# Reworking a minibinder against a nuclear transport factor 2 family protein

The target is a nuclear transport factor 2 family protein from Pseudomonadota.

Target sequence: MNESANVEMVQRLYADFGRGDIPPILAALDPKVEWINAGSNIITYAGTRHGSAQAREFFATLDASVEVRTFEPREYIAQGDRVVALGRWTGRVKATGREYASDWAMAWTIRNGRVTAFRSYEDTEAMAAAFTA

Starting binder: MTLEEIKKKIENSDDWRYVNLDLAFYVIMEKPSDSVEVFEVLLKRIPSLNEKQAERARRFGASVIRVILEKKSDEITEEEKEKLREFLKELESN

Co-folded model of the target and the binder:
């Protein structure tokens, strides 16, 4: 898979996510994917998940915790099997009613047409403040 | 997760956010060959859901079937594919 095809795959995954269409995202994950969301325990969906079965939990926890208002991927950088996307999102924490915004980077590793690693980098201070009552 | 566990979740749970994702994961990632049986249970359950839950279950279910037919077709029989296509039409009908 070349770098351009890897970027296109990540763009499709973000489009699926933006529509709330999770089944094709799950199908794209390697069974042994490493899935890492930035943040401390107060950010309910944060943490390290090993394998696609655990990665599925992220999507349920995010949906239960946050109303995503905007999700804007902006730039893509690819080298080999790695794609780094830069963007921004805004949301509202359901439990506290607090709103937040974060610039983000998300690193993807794609091998044989499957996601083998994902890691987010975010403004976790702003996100943690929003989760704090 | 076993087939009996996912069937019980579909039949009895009120937390459809998790049911939809557990269903999708089970039939896409663990055992596509159980998909016809799982969808028979889903379709039987949908009329008892509230409007929001039913709409979401139909949309997720349709997406799951499309993924199975596109990416897991080698793991199911032609008869099962035909049945899934019938279920897809039913899930998308008014």
């Amino acid at each position: 898979m070349n770098e351009s095809a890897n970027v296109e795959m990540v763009q499709r995954l973000y489009a699926d996510f933006g529509r709330g269409d999770i089944p094709p995202i799950l199908a794209a994950l390697d069974p042994k994917v490493e899935w890492i969301n930035a943040g401390s325990n107060i950010i309910t969906y944060a943490g390290t998940r090993h394998g696609s079965a655990q990665a599925r939990e992220f999507f349920a926890t995010l949906d239960a915790s946050v109303e995503v208002r905007t999700f804007e991927p902006r730039e893509y950088i690819a080298q080999g099997d790695r794609v780094v996307a830069l963007g921004r999102w805004t949301g509202r924490v359901k439990a506290t009613g607090r709103e937040y915004a974060s610039d983000w980077a998300m690193a993807w590793t794609i091998r044989n047409g499957r996601v083998t690693a994902f890691r987010s980098y975010e403004d976790t201070e702003a996100m943690a403040a929003a989760f704090t009552a | 997760m076993t087939l009996e566990e996912i069937k019980k979740k579909i039949e009895n749970s009120d937390d459809w956010r998790y049911v939809n994702l557990d269903l999708a994961f089970y039939v896409i990632m663990e055992k596509p060959s159980d998909s016809v049986e799982v969808f028979e249970v889903l379709l039987k359950r949908i009329p008892s859901l509230n409007e929001k839950q039913a709409e979401r279950a139909r949309r997720f279910g349709a997406s799951v079937i499309r993924v199975i037919l596109e990416k897991k077709s080698d793991e199911i029989t032609e008869e099962e594919k035909e049945k899934l296509r019938e279920f897809l039409k039913e899930l998308e009908s008014n």

All structures and binding outcomes here are computed predictions, not measurements.

## Design 1: Tyr18→Phe, Val64→Thr

Against the starting binder, Tyr18→Phe with Val64→Thr is predicted to bind better. On binder helix 2, Phe18 drops the hydroxyl but still rests on target Ala60, a nonpolar contact that needs only the ring. On helix 4, Thr64 merely grazes target Pro23, where valine packed, while binder Ala24 now meets that proline. These small shifts don't clearly explain the gain. This design becomes the parent.

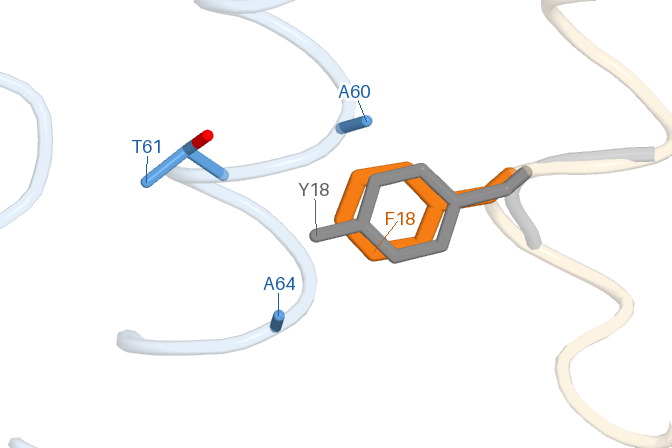
Tyr18→Phe near target Ala60, Thr61 and Ala64, with the old side chain gray, the new one orange and the target blue. Each close-up shows one of several predicted models, with close polar atoms joined by dashes; the discussion ignores those that don't recur across predictions.

## Design 2: Thr64→Ile, Val67→Ala

One would expect Thr64→Ile with Val67→Ala to bind far more weakly than the parent. No reliable complex emerges. Binder Val67 covered target Pro23 and Pro24, and alanine may be too short for that job, though the bulkier Ile64 could also contribute. The parent stays.

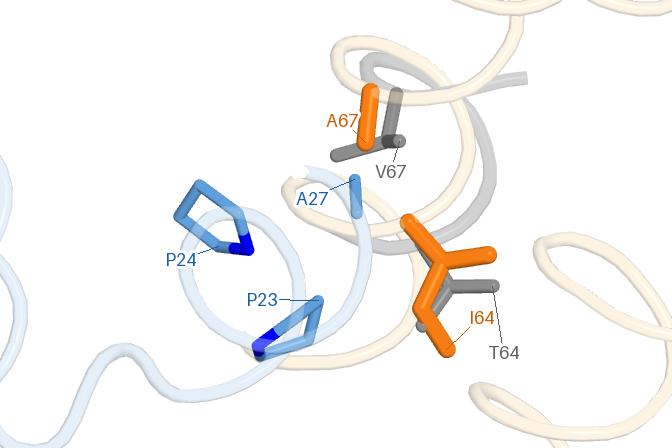
Val67→Ala and Thr64→Ile beside target Pro23, Pro24 and Ala27.

## Design 3: Phe18→Glu, Phe60→Leu

At a glance, Phe18→Glu with Phe60→Leu looks neutral for predicted binding. Binder Glu18 loses the ring's contact with target Ala60 and finds no lasting replacement. Binder Leu60 keeps target Pro23 but no longer reaches Ile22. Neither ring appears essential, but neither change is kept.

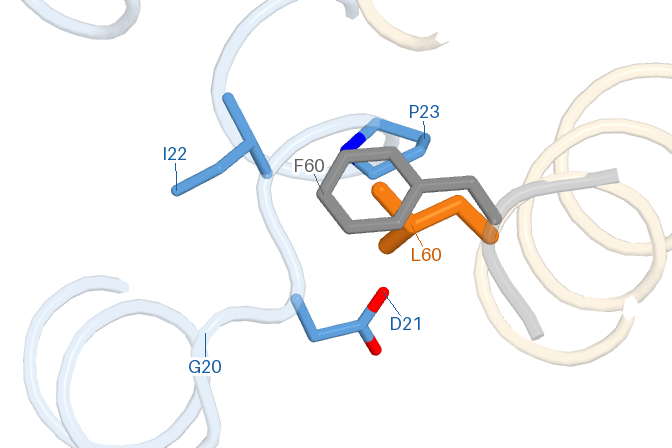
Phe60→Leu beside target Gly20, Asp21, Ile22 and Pro23.

## Design 4: Leu21→Val, Phe25→His

It would seem that Leu21→Val with Phe25→His leaves predicted affinity higher. Binder His25 lies against target Ser52, Ala53 and Arg56 as phenylalanine did, and adds hydrogen bonds to Ser52 and the Ala53 backbone. A polar ring plausibly suits this partly polar surface.

The shorter binder Val21 gives up target Ile22 and Phe59 but keeps Arg56 and Ala60. Binder Phe18 now also reaches target Thr61, and binder Thr64 settles onto Pro23. The credit can't be split, and both changes go into the new parent.

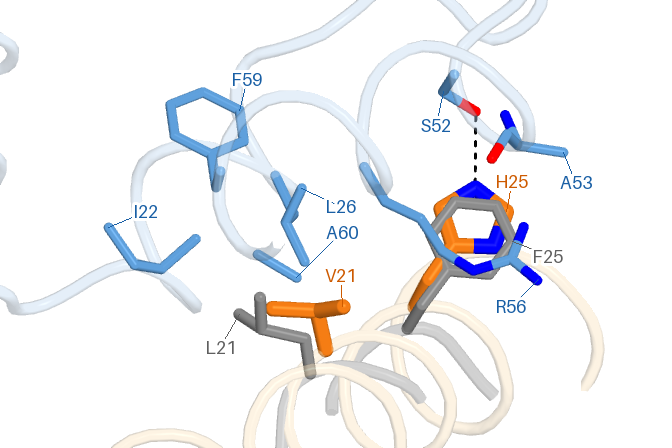
Phe25→His and Leu21→Val with target Ile22, Leu26, Ser52, Ala53, Arg56, Phe59 and Ala60.

## Design 5: Phe18→Glu, Met29→Leu

Phe18→Glu with Met29→Leu comes out equivalent to the parent in predicted binding. Binder Glu18 only brushes target Ala60. Binder Met29 lay on target Ala27 and Pro31, whereas the branched leucine makes only glancing contacts nearby. Both packing sites seem dispensable, and the parent stays.

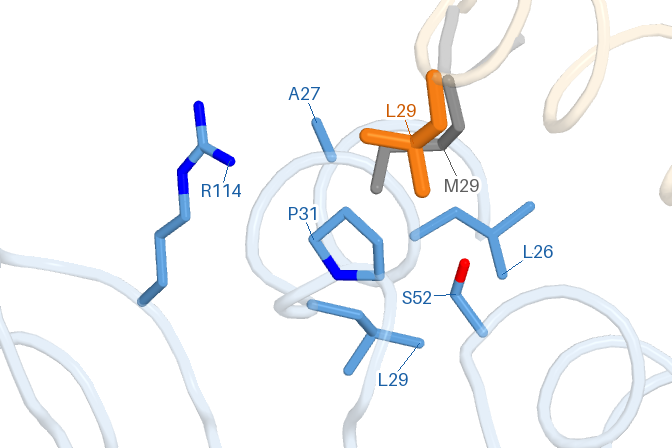
Met29→Leu near target Leu26, Ala27, Leu29, Pro31, Ser52 and Arg114.

## Design 6: Arg17→Glu, Phe60→Val

The Arg17→Glu, Phe60→Val variant is expected to bind about as tightly as the parent. Binder Arg17 formed a salt bridge with target Asp63 but sat near the positive Lys94. Glutamate now puts a like charge beside Asp63 instead, so either charge may be a compromise. Binder Val60 touches target Pro23 but not Ile22. Neither change is kept.

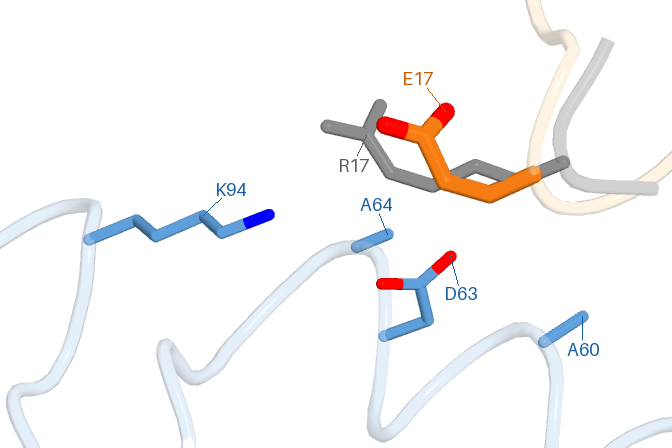
Arg17→Glu near target Ala60, Asp63, Ala64 and Lys94.

## Design 7: Asp22→Ser, Phe60→Ala

A quick look at Asp22→Ser with Phe60→Ala shows little change in predicted binding. Binder Ser22 cannot keep the salt bridge to target Arg56, and binder Ala60 hardly reaches target Pro23. Losing both a charge pair and a ring so cheaply suggests that neither anchors the complex. The parent stays.

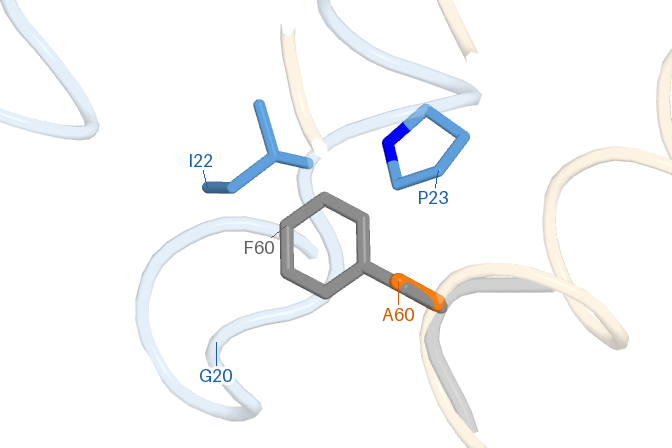
Phe60→Ala beside target Gly20, Ile22 and Pro23.

## Design 8: Met1→Glu, Met29→Gln

Met1→Glu with Met29→Gln appears to leave predicted affinity where it was. Binder Glu1 turns a passing contact with target Arg56 into a salt bridge, perhaps worth little at an exposed chain end. Binder Gln29 trades nonpolar packing for hydrogen bonds to the backbone of target Leu26 and Leu29. The parent stays.

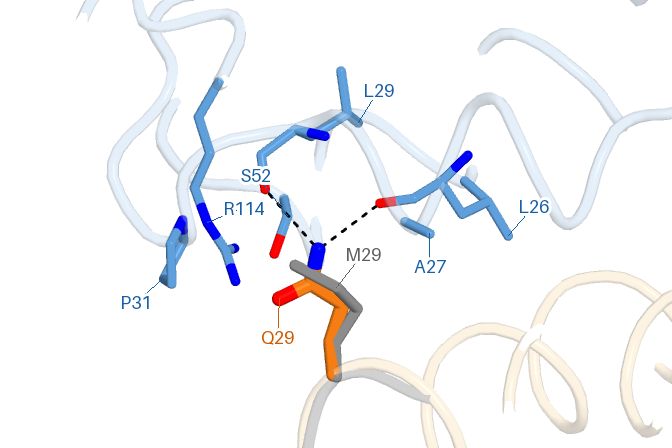
Met29→Gln near target Leu26, Ala27, Leu29, Pro31, Ser52 and Arg114.

## Design 9: Arg17→Tyr, Thr64→Ile

Against the parent, Arg17→Tyr with Thr64→Ile is a predicted tie. Binder Tyr17 gives up the salt bridge to target Asp63 but hydrogen-bonds to Lys94. Binder Ile64 sits on target Pro23 as threonine did. Its tolerance here points toward Val67→Ala as the trouble in design 2, although the parents differ. Neither change is kept.

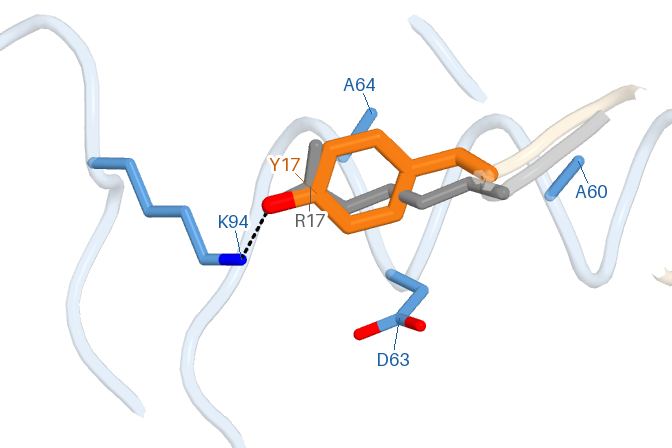
Arg17→Tyr near target Ala60, Asp63, Ala64 and Lys94.

## Design 10: His25→Asn, Ile28→Tyr

One would expect His25→Asn with Ile28→Tyr to bind much more weakly, and the model cannot place it with confidence. Asparagine lacks the ring that binder His25 laid against target Ser52, Ala53 and Arg56. Tyrosine may crowd target Pro23 and Ala27, where binder Ile28 fitted. Either could be responsible, and the parent stays.

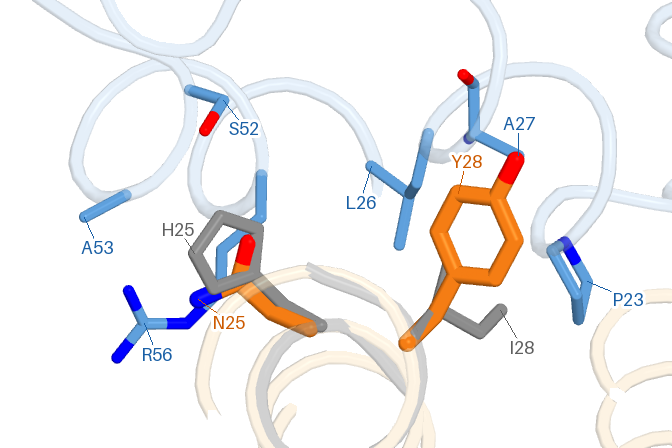
His25→Asn and Ile28→Tyr, laid onto the parent's pose, with target Pro23, Leu26, Ala27, Ser52, Ala53 and Arg56.

## Design 11: Phe60→Ile, Val67→Phe

On a first pass, Phe60→Ile with Val67→Phe badly hurts predicted binding. Binder Ile60 keeps target Pro23, as the tolerated leucine and valine did. Binder Phe67, however, leaves target Pro23 and Pro24 for Ala27, and binder Thr64 also comes off Pro23. The likelier cause is a ring too large to sit on the prolines. The parent stays.

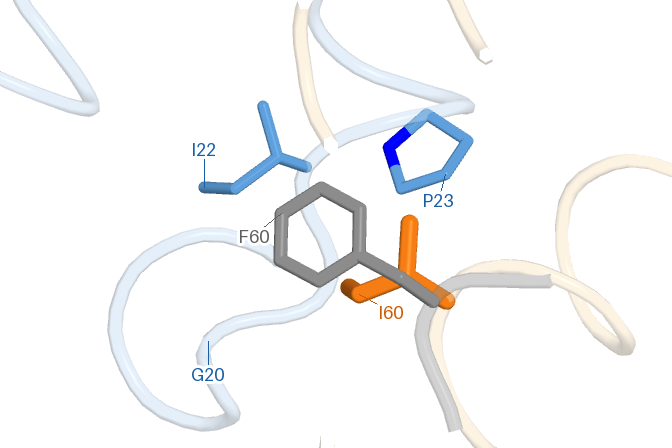
Phe60→Ile beside target Gly20, Ile22 and Pro23.

## Design 12: Asp22→Glu, Arg56→Ala

It would seem that Asp22→Glu with Arg56→Ala leaves predicted affinity about unchanged. The longer binder Glu22 leans on target Arg56 without the salt bridge. Trimming the binder's own Arg56 removes its bridge to target Asp63. These charge pairs may gain little over contact with water. The parent stays.

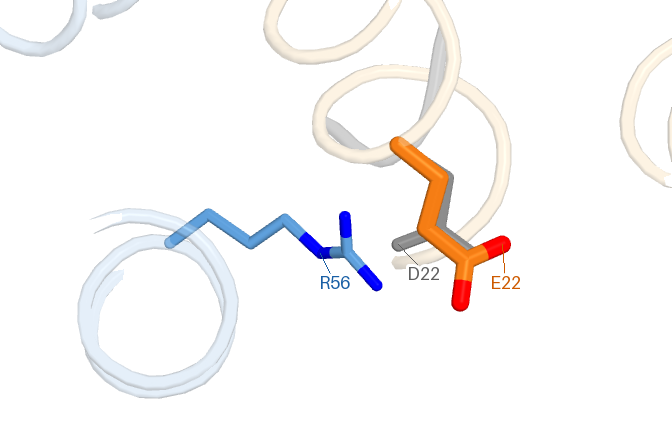
Asp22→Glu beside target Arg56.

## Design 13: His25→Glu, Val67→Met

Compared with the parent, His25→Glu with Val67→Met is far worse in predicted binding. There is no trustworthy pose to inspect. The binder loses both its ring against target Ser52, Ala53 and Arg56 and its compact valine on Pro23 and Pro24, so the cause is ambiguous. Neither change is kept.

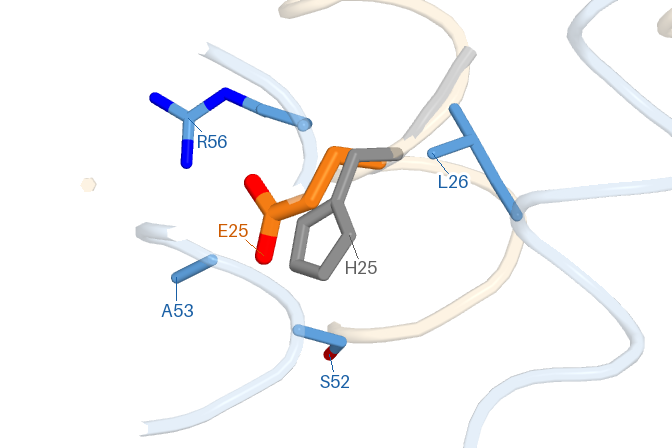
His25→Glu, laid onto the parent's pose, with target Leu26, Ser52, Ala53 and Arg56.

## Design 14: Met1→Trp, His25→Glu

The Met1→Trp, His25→Glu variant is expected to bind more weakly than the parent. Binder Trp1 only skims target Arg56, as methionine did. Binder Glu25 keeps histidine's packing partners and hydrogen bonds, so the contacts don't explain the drop; the missing ring may matter. The milder loss than in design 13 suggests that Met67 added harm there. The parent stays.

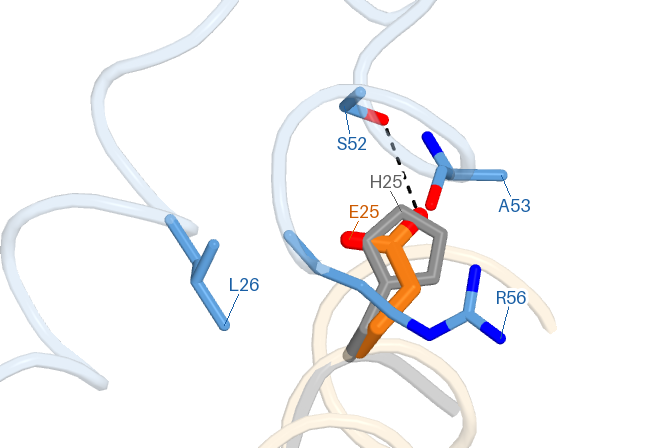
His25→Glu with target Leu26, Ser52, Ala53 and Arg56.

## Design 15: Asp22→Arg, His25→Trp

At first look, Asp22→Arg with His25→Trp is neutral for predicted binding. Binder Arg22 faces the like charge of target Arg56 but pairs with Glu57. Binder Trp25 keeps the packing and the hydrogen bond to target Ser52, losing the one to the Ala53 backbone. That fits a preference for a ring that can hydrogen-bond. The parent stays.

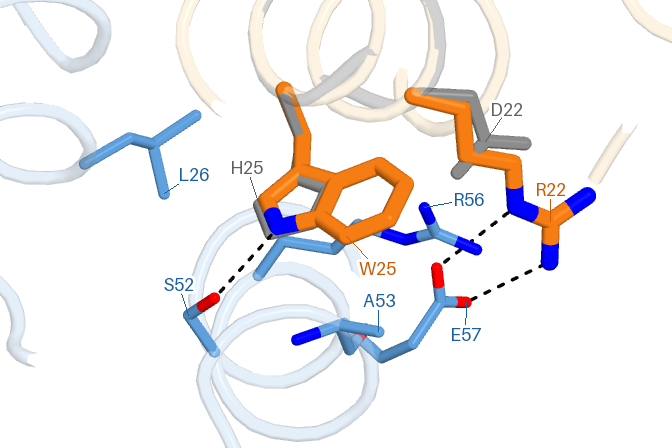
His25→Trp and Asp22→Arg with target Leu26, Ser52, Ala53, Arg56 and Glu57.

## Design 16: Arg17→His, Phe60→Asn

Arg17→His with Phe60→Asn seems to leave modelled affinity as it was. Binder His17 replaces the salt bridge to target Asp63 with a hydrogen bond. Binder Asn60 scarcely meets target Pro23, so even a polar residue appears acceptable there. Neither change is kept.

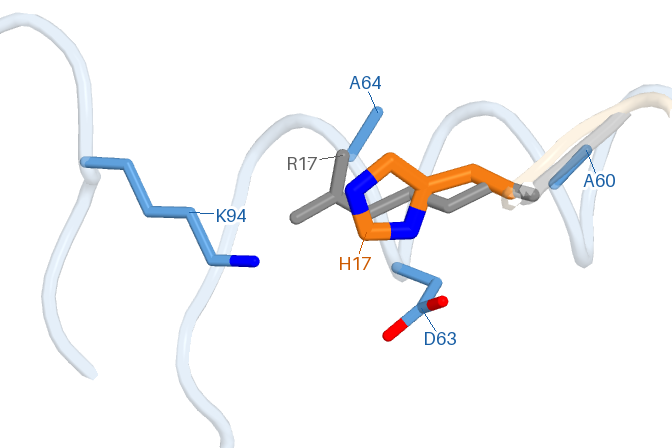
Arg17→His near target Ala60, Asp63, Ala64 and Lys94.

## Design 17: Arg17→Ser, Ser63→Asn

Arg17→Ser with Ser63→Asn is predicted to match the parent. Despite its size, binder Ser17 still touches target Asp63 and Ala64 and hydrogen-bonds to Asp63. Binder Asn63 preserves serine's hydrogen bond to target Asp21, resting on that residue instead of Pro23. The retained contacts may explain the tie, and the parent stays.

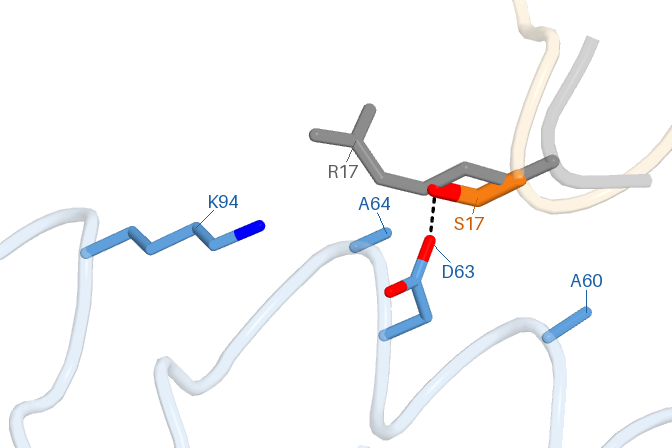
Arg17→Ser near target Ala60, Asp63, Ala64 and Lys94.

## What the predictions favor

Design 4 is the best overall, carrying Tyr18→Phe, Leu21→Val, Phe25→His and Val64→Thr. Its modelled interface is confident, and it is predicted to bind far better than the starting binder.

Final binder: MTLEEIKKKIENSDDWRFVNVDLAHYVIMEKPSDSVEVFEVLLKRIPSLNEKQAERARRFGASTIRVILEKKSDEITEEEKEKLREFLKELESN

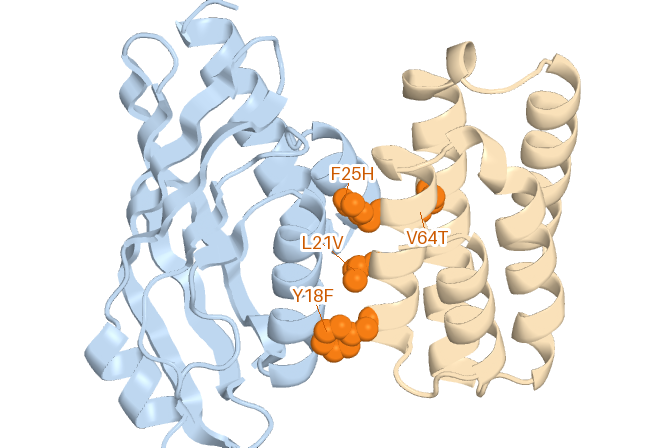
The final complex, with the target pale blue, the binder pale orange and the changed side chains as orange spheres.

Binder positions 25 and 67 appear to carry the interface, though every change came paired with another. At 25, the predictions favor a hydrogen-bonding ring, histidine or tryptophan, against target Ser52, Ala53 and Arg56. At 67, they favor compact valine on target Pro23 and Pro24. Around these, the best design has binder Val21 against target Arg56 and Ala60, and binder Ile28 and Thr64 on target Pro23.

Binder positions 17, 18, 22, 29 and 60 tolerate varied chemistry, and no single salt bridge looks essential. Avoid alanine, phenylalanine or methionine at binder position 67, glutamate at 25, and Asn25 combined with Tyr28: every design carrying these is predicted to bind more weakly.